Side-chain changes in a minibinder against ferredoxin III

The target is bacterial ferredoxin III, or possibly one domain of it, from a family of iron-sulfur electron carriers. The site is made of loops near its N terminus, together with two helical stretches and their adjoining loops.

Target sequence: MITGLTKGGAEWTPQFATHLDQSKCIGCGRCYKVCPRNVLDLVERELDDDNDDEDDNMMVMSLANPADCIGCGSCGRVCPKDCYTYAPA

Starting binder, a helical design of 73 residues: SARALLDYLASQARKAKSEDDIYYVYANLANNFLDDANVDVFEELRERIEKAKSLDEMQEAFVDIAEIIKERQ

Predicted starting complex, target first:
Amino acid sequence: MITGLTKGGAEWTPQFATHLDQSKCIGCGRCYKVCPRNVLDLVERELDDDNDDEDDNMMVMSLANPADCIGCGSCGRVCPKDCYTYAPA
Amino acid sequence: SARALLDYLASQARKAKSEDDIYYVYANLANNFLDDANVDVFEELRERIEKAKSLDEMQEAFVDIAEIIKERQ
Repeated sequence: MITGLTKGGAEWTPQFATHLDQSKCIGCGRCYKVCPRNVLDLVERELDDDNDDEDDNMMVMSLANPADCIGCGSCGRVCPKDCYTYAPA
Repeated sequence: SARALLDYLASQARKAKSEDDIYYVYANLANNFLDDANVDVFEELRERIEKAKSLDEMQEAFVDIAEIIKERQ
């Protein structure tokens, strides 16, 4: 079990991303920019009868390789739509 | 304290013997310090780690970023 420290010196343990709710995702890419591993992939949405193609949200983040996650929580901290679910190892 | 943790993590990064050690300290750093004020330096750190050609370059990147965060405290 891997543990670290908090600012107060207490024990901290990583919380790993287990689910990304794509219905909430806006495709902004903020999480991708702060993820140091090959966990996330920005992909094209699967279209449901595109409503006039006015939507700029053609892209969505995918939790492509969750096994590569290091448990830092960065993706949730930068996500404007709270797409991520986390669990301990 | 924030300063104490940053000094500790920088020390651990300098002692890293593998990339896994760097990812360990990255996770610890990000969990405690990633916020709106520091997003820019975490983006830089991620990029430098991705492009690093050696463990030494990864260590240097981490230590540099940790120092910037410490200055912002």

All structures and outcomes here are computed rather than measured, with each effect judged by comparing predicted interfaces. Each variant adds one mutation to the reference, meaning the best design so far.

Y26→N, in the binder's second helix, comes out behind in the prediction. The tyrosine lies against target P36 and I70 and hydrogen-bonds to the backbone of target V34, while asparagine only grazes P36. It is probably too short and polar to cover this nonpolar patch.

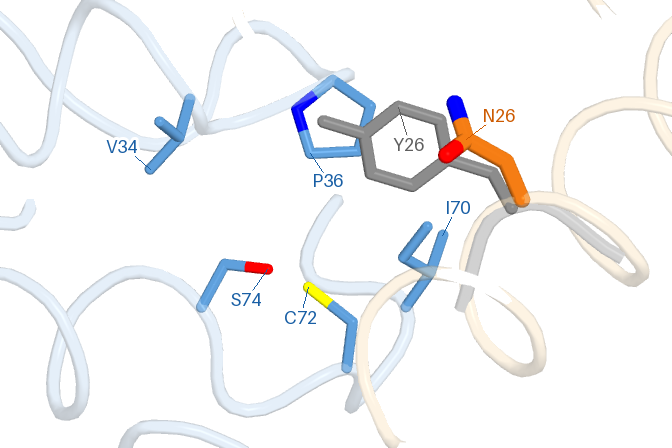
Y26→N near target V34, P36 and I70, with the old side chain gray, the new one orange and target residues blue. Only one of the repeated predictions is pictured each time, with dashes for its possible hydrogen bonds; the description keeps to bonds found in a majority of the models.

Y8→F, in the first helix, leaves the prediction about level, and the reference stands. Either ring rests on target L5, so the hydroxyl seems to add little in this design.

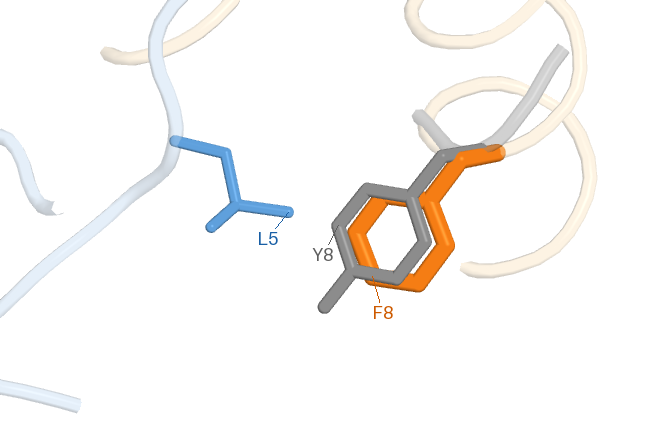
Y8→F beside target L5.

Y8→S also makes no real difference, and tyrosine stays. Serine has no lasting contact with the target, and binder L5 loses touch with target L5 and T6. A new hydrogen bond from the backbone of binder A30 to target R77 may compensate.

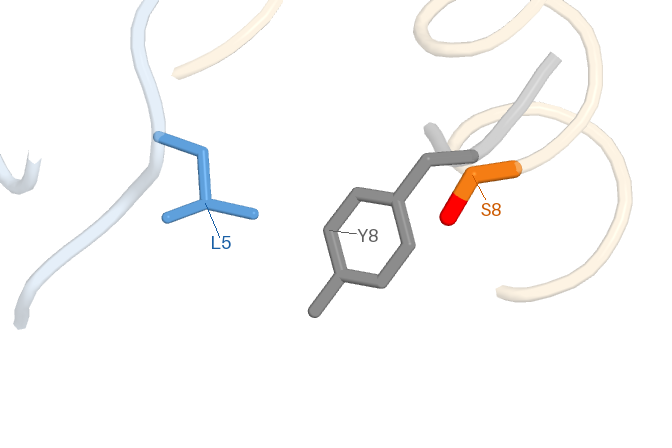
Y8→S beside target L5.

R46→Y, in the third helix, gives a poorer predicted binder. Arginine runs along target K33, V34 and P36, and tyrosine trades V34 for C35. That small shift hardly explains the result, though a rigid ring may fit less easily than a flexible chain.

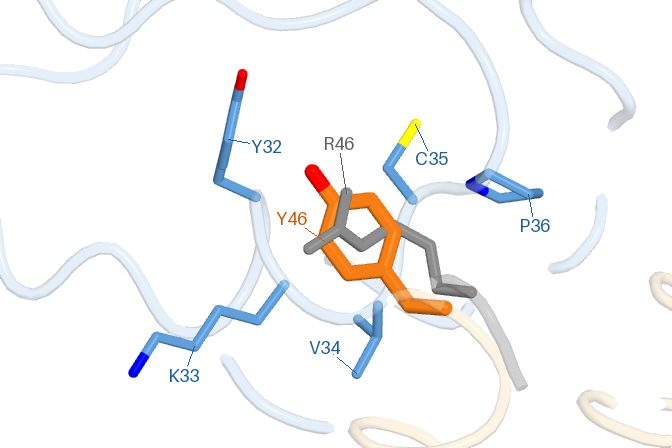
R46→Y with target residues Y32 through P36.

R46→I finishes even with the reference and is not kept. Isoleucine meets target V34, C35 and P36 but lets go of K33. Aliphatic contact can apparently stand in for arginine here without a positive charge.

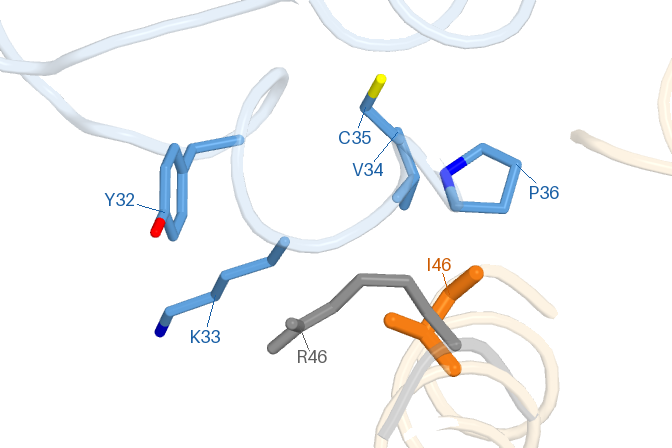
R46→I with target residues Y32 through P36.

D21→E, in the second helix, comes out ahead in the prediction and becomes the reference. Aspartate has no stable partner, whereas glutamate, one methylene longer, reaches target I2. Binder V25 now touches I2 too, binder Y24 moves from target T3 to W12, and binder Y8 takes over the hydrogen bond to the T3 backbone. The gain may reflect this whole rearrangement.

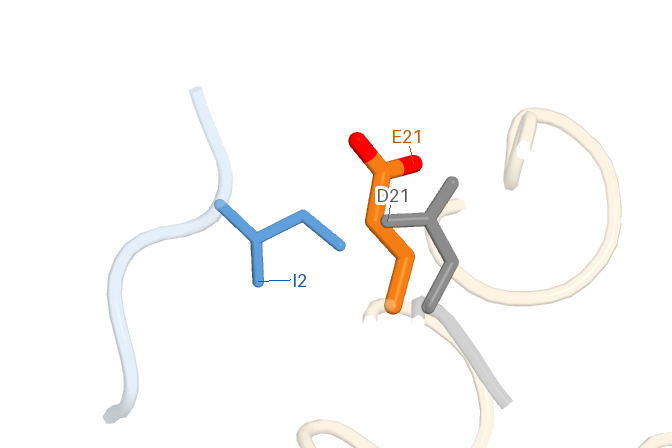
D21→E beside target I2.

V39→I, in the third helix, falls behind the new reference. Valine only brushes target V34 and V78. Isoleucine settles against V78, and binder D36 gains a salt bridge to target R30. These added contacts do not account for the poorer prediction.

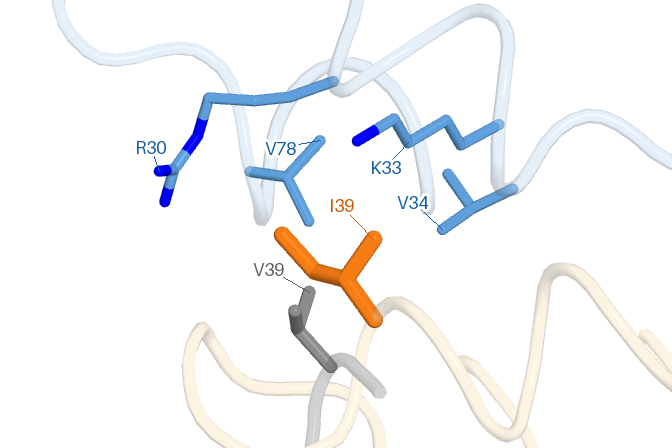
V39→I among target R30, K33, V34 and V78.

A27→E, in the second helix, makes a far poorer predicted binder. The alanine methyl nestles among target W12, I70 and C72. Glutamate keeps those neighbors and adds target P14, but probably at the price of burying a charge in a tight, nonpolar space. Binder E21 and Y24 also come away from target I2.

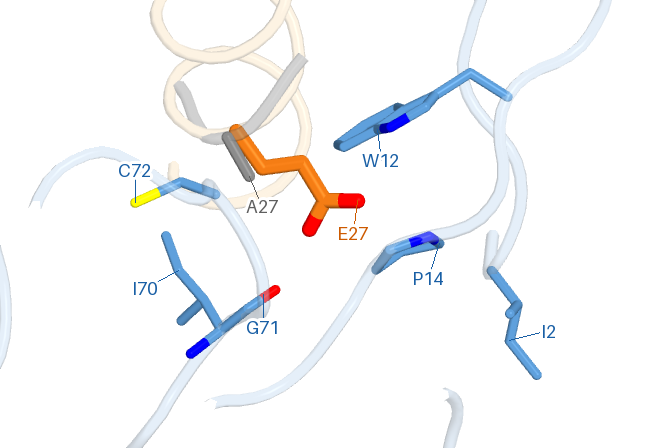
A27→E among target W12, P14, I70 and C72.

With Y8→M, the design comes out behind. Methionine still touches target L5 but cannot make tyrosine's hydrogen bond to the target T3 backbone, and binder L5 and E21 lose contacts as well. That bond appeared only with D21→E, which may be why the earlier design tolerated phenylalanine and serine here.

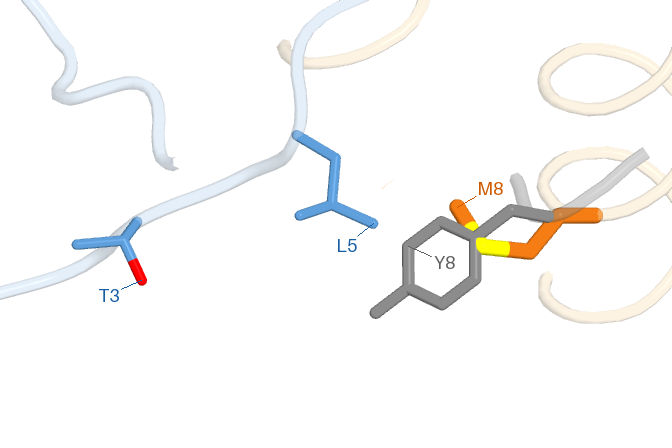
Y8→M beside target T3 and L5.

E43→I, in the third helix, is a better predicted binder and is carried forward. Both side chains lie against target K33, and glutamate shows no salt bridge to it, so isoleucine may be a better match for the lysine's hydrocarbon stem. The cause could also lie farther off: binder N31 gains a hydrogen bond to the target C72 backbone, while binder Y26 and N32 lose theirs to the backbones of target V34 and K7.

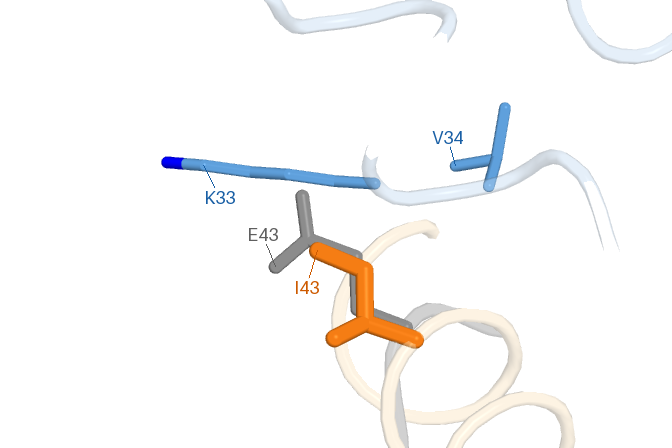
E43→I beside target K33 and V34.

N32→W, late in the second helix, lands far behind in the prediction. The backbone of binder N32 hydrogen-bonds to target K7, whereas tryptophan leans on target A10 and W12 instead. Binder S1 and L5 lose K7 as well, suggesting that the bulky ring displaces this target loop.

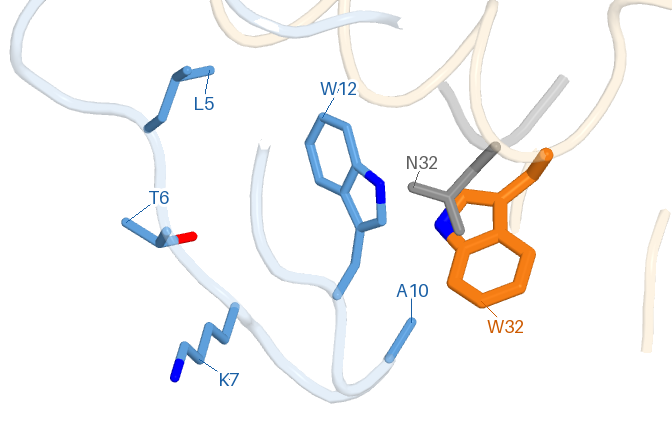
N32→W near target K7, A10 and W12.

R46→K comes out ahead and becomes the reference. In the preceding design, arginine touches target K33 through P36 and hydrogen-bonds to the K33 backbone. Lysine gives up V34 and bonds instead to the backbones of target Y32 and C35. With contacts elsewhere unchanged, the likely reason is that its compact ammonium group fits well between those carbonyl oxygens.

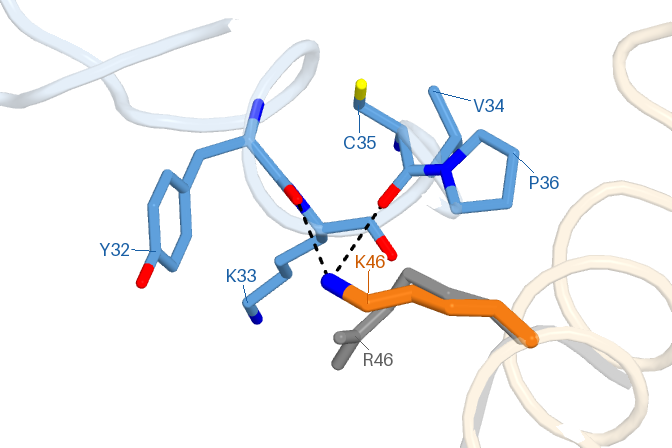
R46→K with target residues Y32 through P36.

L5→W, in the binder's first helix, yields a much poorer predicted binder. Leucine spans target L5, T6 and K7, while tryptophan holds only K7, adding a hydrogen bond to its backbone. Binder S1 and Y8 lose their hold on the same loop, so the indole is probably too large to let the helix lie alongside it.

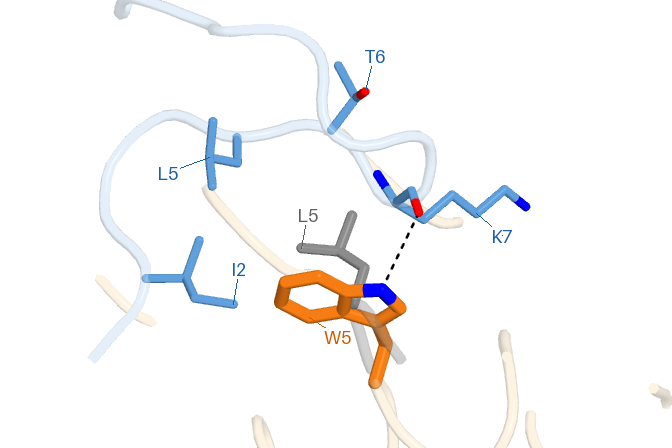
Binder L5→W beside target L5, T6 and K7.

A27→I drops far behind the reference. Alanine here touches target I70 and C72, and isoleucine adds W12, but binder Y8 loses its bond to target T3 and binder E21 leaves target I2. Since a nonpolar replacement suffers much as glutamate does, size looks like the shared problem.

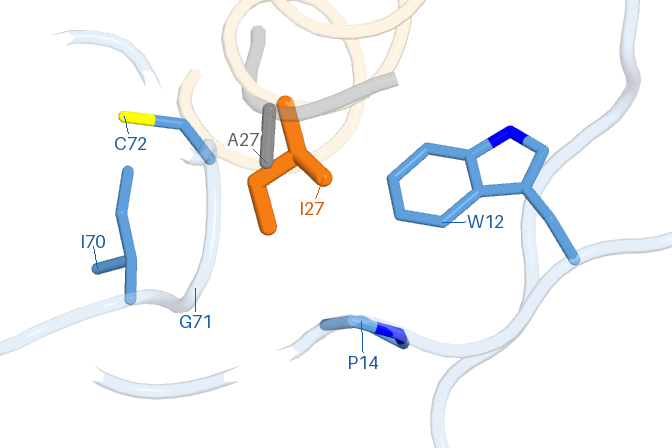
A27→I among target W12, I70 and C72.

For N28→S, in the second helix, the prediction is much poorer. Both residues touch target W12, but only asparagine hydrogen-bonds to the backbone of target L5. Serine is presumably too short to bridge the gap, and the loss of contacts from binder S1 and Y8 suggests that this bond helps position the whole loop.

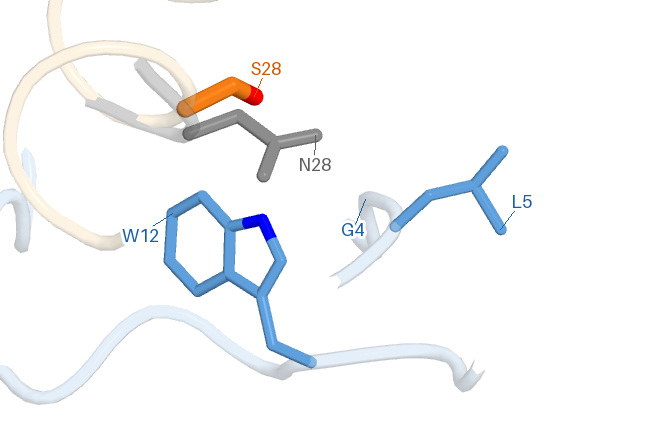
N28→S near target G4, L5 and W12.

N31→Q, a turn farther along that helix, comes out far behind. Glutamine retains the contact with target W12 and the bond from its own backbone to target R77, but loses asparagine's hydrogen bonds to W12 and the target C72 backbone. The extra methylene probably carries the same amide out of register with both partners.

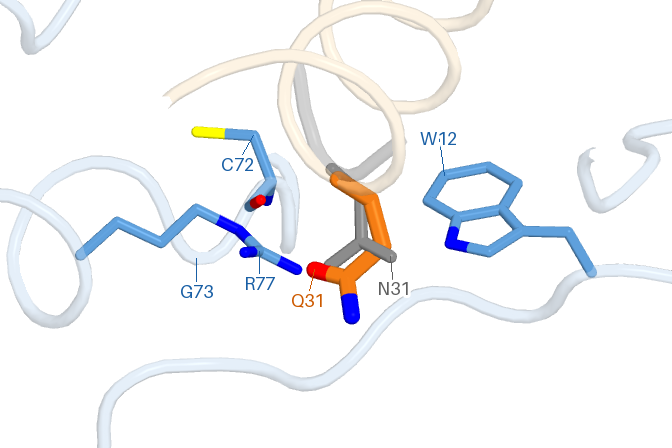
N31→Q among target W12, C72 and R77.

The best design overall combines D21→E, E43→I and R46→K. It comes out far ahead of the start, and its interface is predicted with confidence.

Final sequence: SARALLDYLASQARKAKSEDEIYYVYANLANNFLDDANVDVFIELKERIEKAKSLDEMQEAFVDIAEIIKERQ

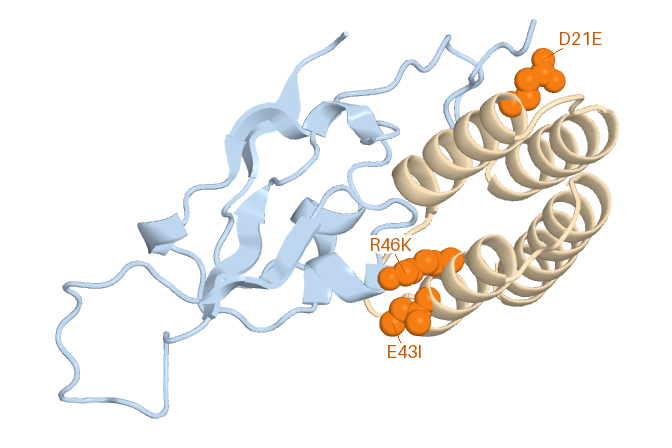
The final complex, with the target pale blue, the binder pale orange and binder side chains E21, I43 and K46 as orange spheres.

Against this target, the predictions favor a closely fitted second helix at the center of the interface. It works best with a tyrosine at binder position 26 over target P36 and I70, a small alanine at 27, and asparagines at 28 and 31, whose length suits hydrogen bonds to the target backbone and W12. Along the target's N-terminal loop, they favor binder L5, N32 and E21, with tyrosine preferred to methionine at position 8 once it bonds to target T3. On the third helix, they favor isoleucine at 43 against target K33 and lysine at 46 beside the backbone carbonyls.

The changes to avoid are extra bulk at binder positions 5, 27 and 32, a shorter side chain at 28 and a longer one at 31. Less costly, but still unfavorable, are asparagine at 26, isoleucine at 39 and tyrosine at 46. A new local contact is a poor guide by itself, since several variants gain one while loosening the hold on the target's N-terminal loop, and their predicted binding suffers.